# Side-chain replacements in a minibinder against a mycobacterial esterase

The target was an esterase from Mycobacteriaceae, possibly a single domain of it: MRAAWDWLAHVCGLAAEHMVIAADSAGGHLTVDMLLQPEVAARPPAAVVLFSPLIDLTFRLGASRELQRPDPVVRADRAARSVALYYTGVDPAHHRLALDVAGGPPLPPTLIQVGGAEILEADARQLDADIRAAGGICELQVWPDQMHVFQALPRMTPEAAKAMTYVAQFIRSTTARGDL

The starting design was a 66-residue minibinder: SIRYRAFYFPSGGFPALPIVYELSPSVRELTDEEFGRKLSRAYREARRLKDENDASLRIAETEISA

The predicted pose of the binder on its target:
Amino acid sequence: MRAAWDWLAHVCGLAAEHMVIAADSAGGHLTVDMLLQPEVAARPPAAVVLFSPLIDLTFRLGASRELQRPDPVVRADRAARSVALYYTGVDPAHHRLALDVAGGPPLPPTLIQVGGAEILEADARQLDADIRAAGGICELQVWPDQMHVFQALPRMTPEAAKAMTYVAQFIRSTTARGDL
Amino acid sequence: SIRYRAFYFPSGGFPALPIVYELSPSVRELTDEEFGRKLSRAYREARRLKDENDASLRIAETEISA
């Protein structure tokens, strides 16, 4: 367990300034947890892109947001139970449930895209605030009426294509001039 | 030439390793829209593979719970 983490941290540290990290949903929590590790924070990736990141594994933020507008795909109570079963049943080493992003090291430049119709809008807004509080650079994009991870819908929509164009622009702006 | 690598962490990807995609310097020659389409293809393929894994995992969890 620890050796696998040490291997990943070593690989990231050796080439980190030439890496772009992307993640979606629960992969967002895993990614932020990794970025807060001292080894990774010492040599962070050039950029991070998060699609509809899940940050609060208890879904307290998602449940509160759900009261304002229901999510057509995700129900907070069912999702919280599934996530709890996954972490306790699959990984006995268990990742940290609470992430102190606001009190941690500044994260690398981060783009967050989230749908305005999904309950994880709350997680995205909290993460944006916490990254900026820690001194990091973060851009939050709330895409009106879009659902969870609309960028990966089976059919390419105009909104998904436009969102990925912004991702391209972001990656260019965060790498060294002339690299990409 | 400098090579960039993208590491994708799909939802529920633990303990799976990230999907790695090399960003070639040739992307400099693309418009933002063309670059975005290239990224979209890579992301959609990675997501498709993840969706197949999630379906298998969900079925296994249901059978264990029953």

The site combined the target's helix around M164 to R172, strand residues including D24 and F51, the Q151 to M156 loop, and helical surfaces around L8, A26 and Y86. All structures and binding outcomes were computed predictions, with no affinity measurements behind them. Each variant was built on the current lead, initially the starting design.

## The binder's helices and first strand

The predicted effect of R28L with F35L on binding was a reduction. Binder R28 had hydrogen-bonded to the target's G178 backbone and packed on G178 and L180, whereas L28 made no lasting contact. Binder F35 had covered target A168, I171 and R172, but the smaller leucine reached only A168. The pose shifted, and binder L39 also lost target I171.

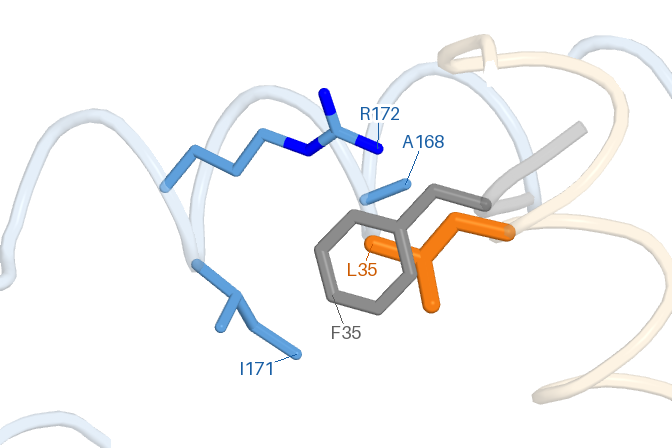
F35L is shown near target A168, I171 and R172, with the old side chain gray, the new one orange and target residues blue. Here and below, any dashes link polar atoms that lie close in one sampled model; the text follows the consensus of the predictions, so the two can differ.

The F9V variant's modelled grip was no tighter or looser than before. In the binder's first strand, F9 had only grazed target L30, and valine similarly brushed A4 and L30, so there was probably little packing to lose.

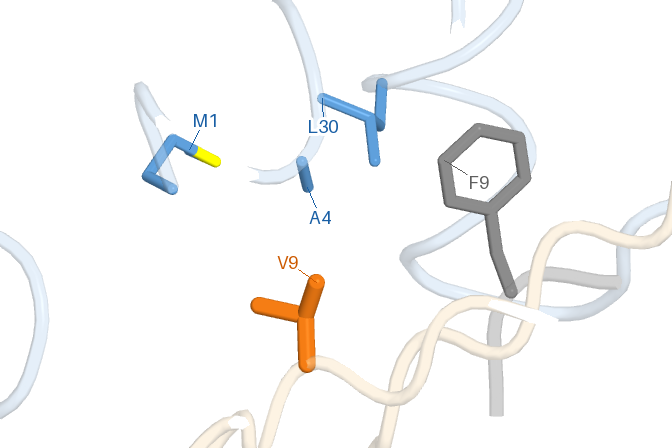
F9V is shown near target M1, A4 and L30, with the old binder laid onto the new pose.

Versus the current lead, F14M with Y43K was predicted to bind far worse. No reliable pose emerged. Binder F14 had merely skimmed target Y86, while Y43 had hydrogen-bonded to D24 and packed on F51 and A152. Lysine could in principle pair with D24 but lacks a ring's broad packing surface, making it the likelier cause.

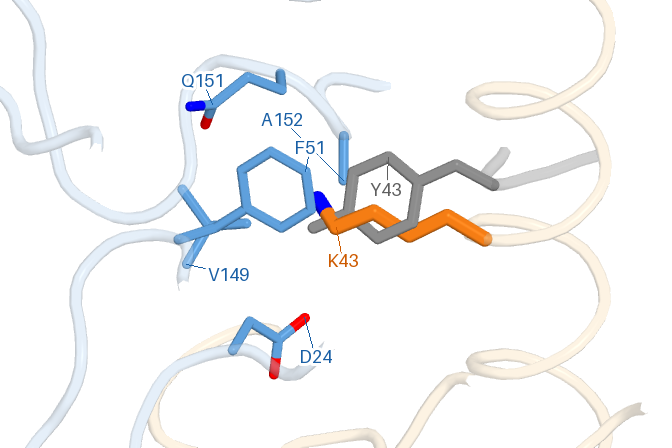
Y43K is shown near target D24, F51, V149, Q151 and A152.

## The target helix around A168

Predicted affinity was compromised in the variant combining R28E and F35L. Binder E28 gave up the target's G178 and L180 and only brushed R172. Binder L35 kept A168 and R172, but both it and L39 lost I171, a loss shared with the earlier F35L variant.

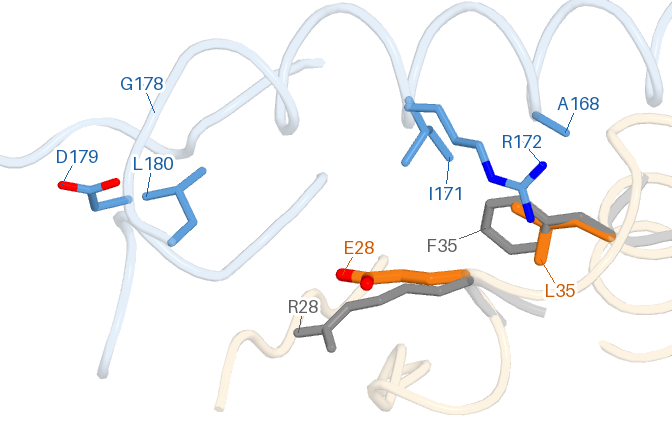
F35L and R28E are shown with target A168, I171, R172, G178, D179 and L180.

F35M did not appreciably alter the computed association with the target. Methionine lost the packing on target R172 but retained A168 and I171. Its longer, flexible chain apparently reached where leucine had not, suggesting that reach mattered more than aromaticity.

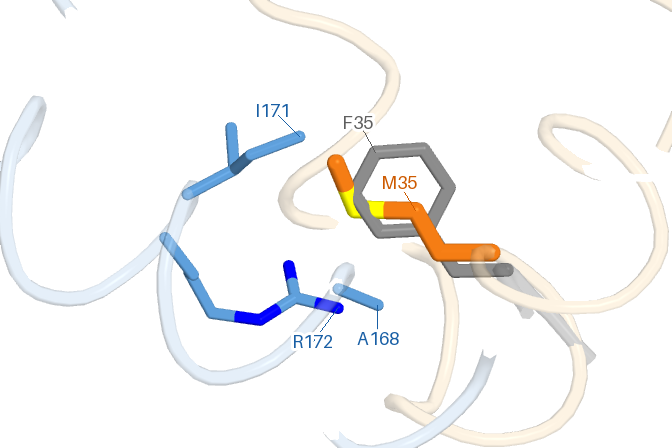
F35M is shown near target A168, I171 and R172.

Against the current lead, the D32R variant lost heavily on predicted affinity. Binder D32 had formed a salt bridge with target R172 and a hydrogen bond with Q169; with arginine, the complex could not be modelled confidently. Charge reversal presumably turned the attraction to R172 into repulsion.

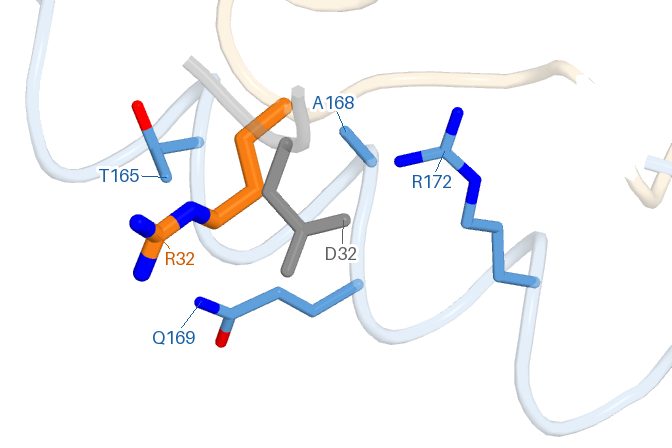
D32R is shown near target T165, A168, Q169 and R172, with the variant laid onto the earlier design's pose.

The computed effect of L39A on binding was a decrease. Binder L39 had packed on target A168 and I171, whereas alanine made only marginal contact with M164. The short side chain probably left this hydrophobic patch underfilled.

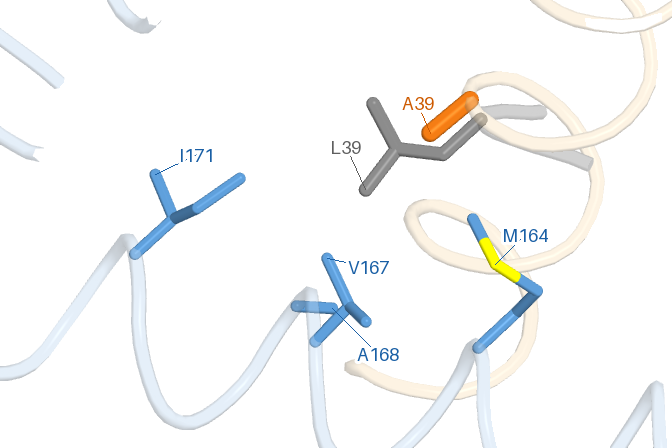
L39A is shown near target M164, V167, A168 and I171.

With R3I and L39M, the modelled grip was looser than before. Binder position 3 had no persistent target contact in either form. M39 kept target I171 but traded A168 for V167, and binder D32 lost its hydrogen bond to Q169. Despite new packing by binder F7, F9 and A16, this suggested a poorer fit for methionine, though R3I could not be ruled out.

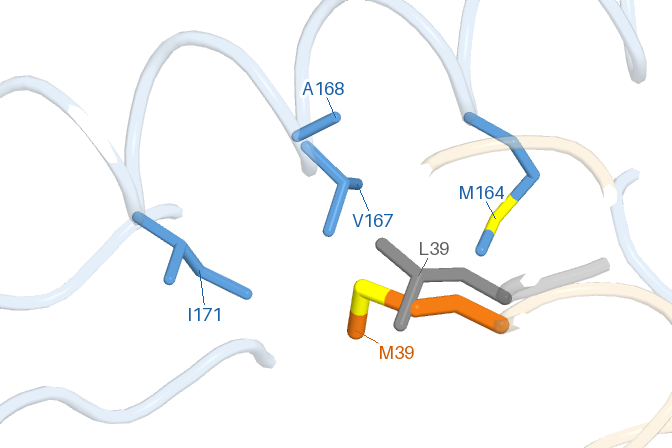
L39M is shown near target M164, V167, A168 and I171.

## The binder's strands, their connecting loop and the second helix

The variant carrying F7Y and F14M was predicted to bind about as well as the current lead. Binder F7 had lacked stable contacts, while Y7 packed on target A4 and W7. M14 went beyond phenylalanine's light touch on Y86 to pack on A26, V83 and Y86. The added contacts brought no evident gain, and the tolerance of F14M here further implicated Y43K in the earlier loss.

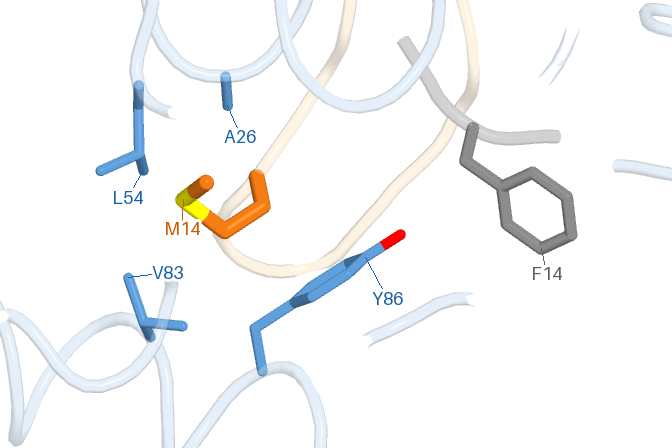
F14M is shown near target A26, L54, V83 and Y86, with the old binder laid onto the new pose.

Predicted affinity was severely compromised by F7V with L39E. The variant had no dependable pose. Binder F7 had held no steady contact, whereas L39E put a carboxylate where leucine had met target A168 and I171. The cost of burying that charge was the more plausible explanation.

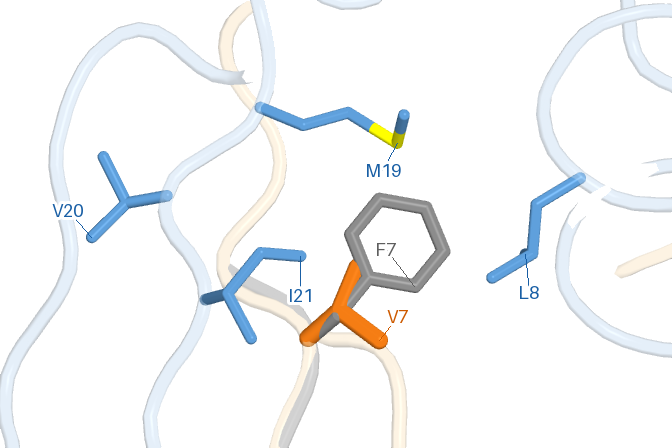
F7V is shown near target L8, M19, V20 and I21.

Relative to the current lead, F14V left the modelled association essentially unchanged. Valine packed on target A26, Y86 and Y87, where phenylalanine had only skimmed Y86, and binder P15 also met Y86. This loop position appeared to accept hydrophobic side chains of different sizes.

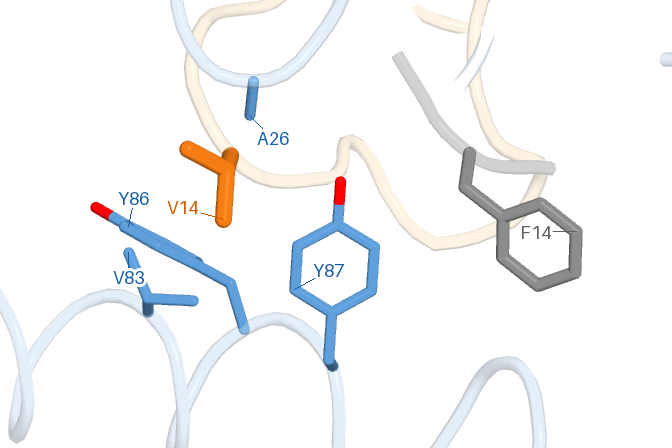
F14V is shown near target A26, V83, Y86 and Y87, with the old binder laid onto the new pose.

The variant with F35Y and L39R lost by a wide margin on computed affinity. It could not be placed reliably on the target. Both original binder residues had packed on target A168 and I171, a nonpolar surface probably ill suited to a hydroxyl or a guanidinium group. The two effects could not be separated.

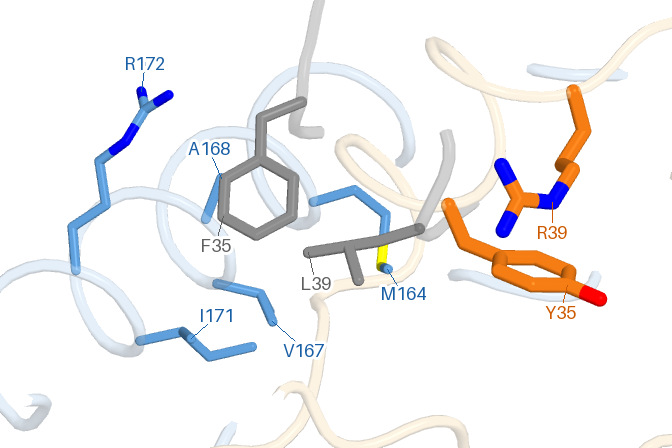
F35Y and L39R are shown near target M164, V167, A168, I171 and R172, with the variant laid onto the earlier design's pose.

The predicted effect of P18I on binding was an improvement. In the binder's second strand, proline had scarcely reached target L8, whereas isoleucine packed on it. Binder A16 also gained target A26, although R44 lost A152. Isoleucine favors strands and restores the backbone NH that proline lacks, so a better-formed strand may have contributed. This variant became the current lead.

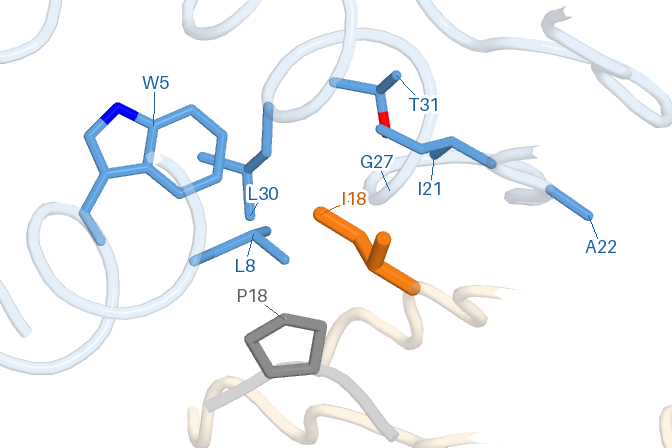
P18I is shown near target W5, L8, I21, A22, G27, L30 and T31, with the old binder laid onto the new pose.

## The target's C-terminus and the surfaces around D24 and Y86

With R28Q and R47E, the modelled grip was neither tighter nor looser than before. Binder Q28 lost arginine's packing on target L180 and only grazed R172. R47 had formed a salt bridge with target D24, and E47 instead set a like charge beside it. Binder Y43 gained packing on A22 and a hydrogen bond to the D24 backbone, but the contacts did not clearly explain the tolerance.

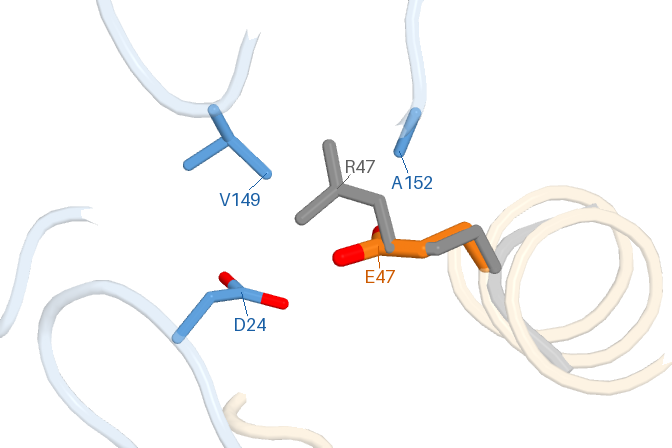
R47E is shown near target D24, V149 and A152.

Versus the current lead, R28L alone was predicted to bind about equally well. Packing on target L180 dwindled to slight contact with R172 and L180. Binder R28 thus seemed dispensable, pointing to F35L as the main liability in the earlier pairs, although those were built on the previous lead.

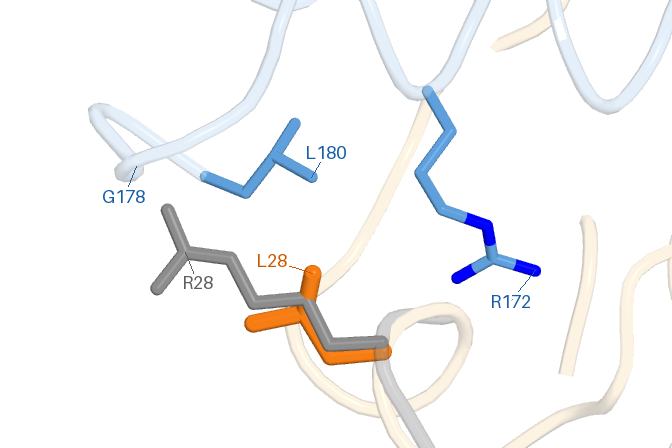
R28L is shown near target R172, G178 and L180.

Predicted affinity was essentially unaltered by R5K with Y43F. Binder K5 lost arginine's faint contacts with target W7, V11 and M19. F43 could not hydrogen-bond to D24, but still packed on D24, F51, Q151 and A152 and added V149. The ring therefore appeared to matter more than the hydroxyl.

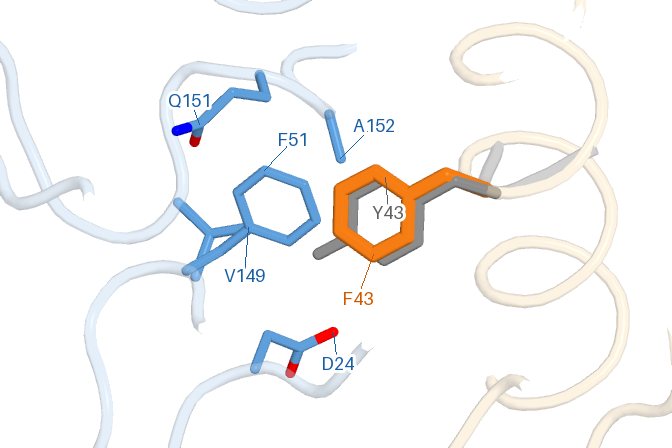
Y43F is shown near target D24, F51, V149, Q151 and A152.

Relative to the current lead, G12K with T31N strengthened the computed association. Binder G12 had only brushed target Y86, while K12 packed on L85 and formed a backbone-to-backbone hydrogen bond with Y86. Binder F14 gained packing on target H29, L57 and Y86, although I18 lost L8 and I59 lost W7. Position 31 only grazed target R172 before and after. A better-seated loop was the likely explanation, but neither replacement was tested alone. Both were carried forward.

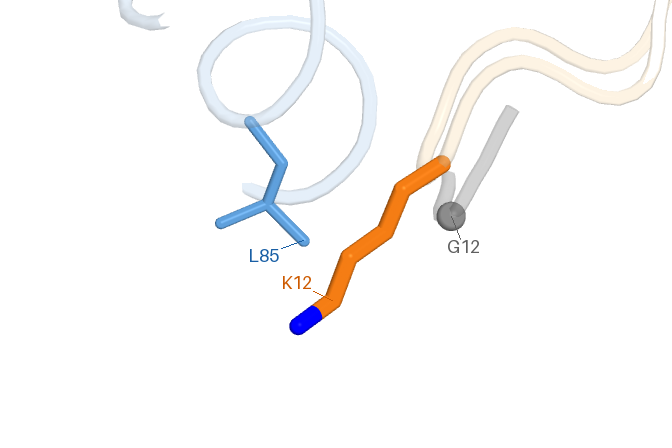
G12K is shown near target L85.

## The overall interface

The best design combined P18I, G12K and T31N, and was predicted to bind far better than the starting design: SIRYRAFYFPSKGFPALIIVYELSPSVRELNDEEFGRKLSRAYREARRLKDENDASLRIAETEISA

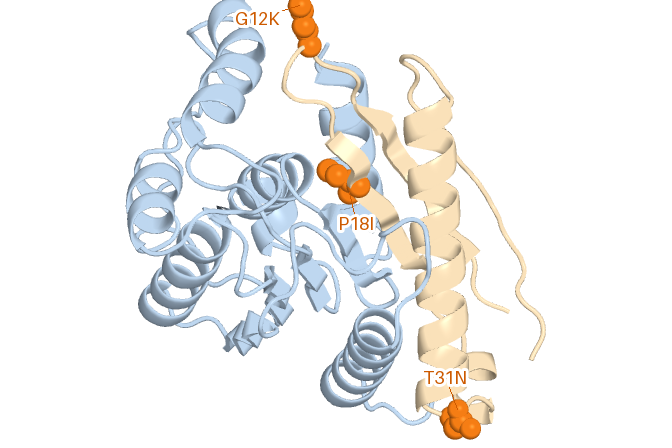
The whole final complex is shown with the target pale blue, the binder pale orange and the side chains that differ from the start as orange spheres.

Its confidently modelled interface joined the binder's second helix to a strand pairing, in which binder I19, Y21 and L23 made backbone hydrogen bonds with target A22, V20 and H18, respectively.

The predictions favored aspartate at binder position 32 opposite target R172, phenylalanine or methionine at 35 and leucine at 39 over A168 and I171, and an aromatic ring at 43 against F51 and A152. They also favored isoleucine over proline at strand position 18 and, together with N31, lysine at 12 beside target L85 and Y86. Binder R44 hydrogen-bonded to the backbone of the target's Q151 to P154 segment but was never varied. Positions 9, 14, 28 and 47 tolerated the replacements made in otherwise neutral variants. The changes to avoid were arginine at 32 and alanine at 39 and, on the evidence of paired replacements, leucine at 35, lysine at 43, and methionine or a charged side chain at 39.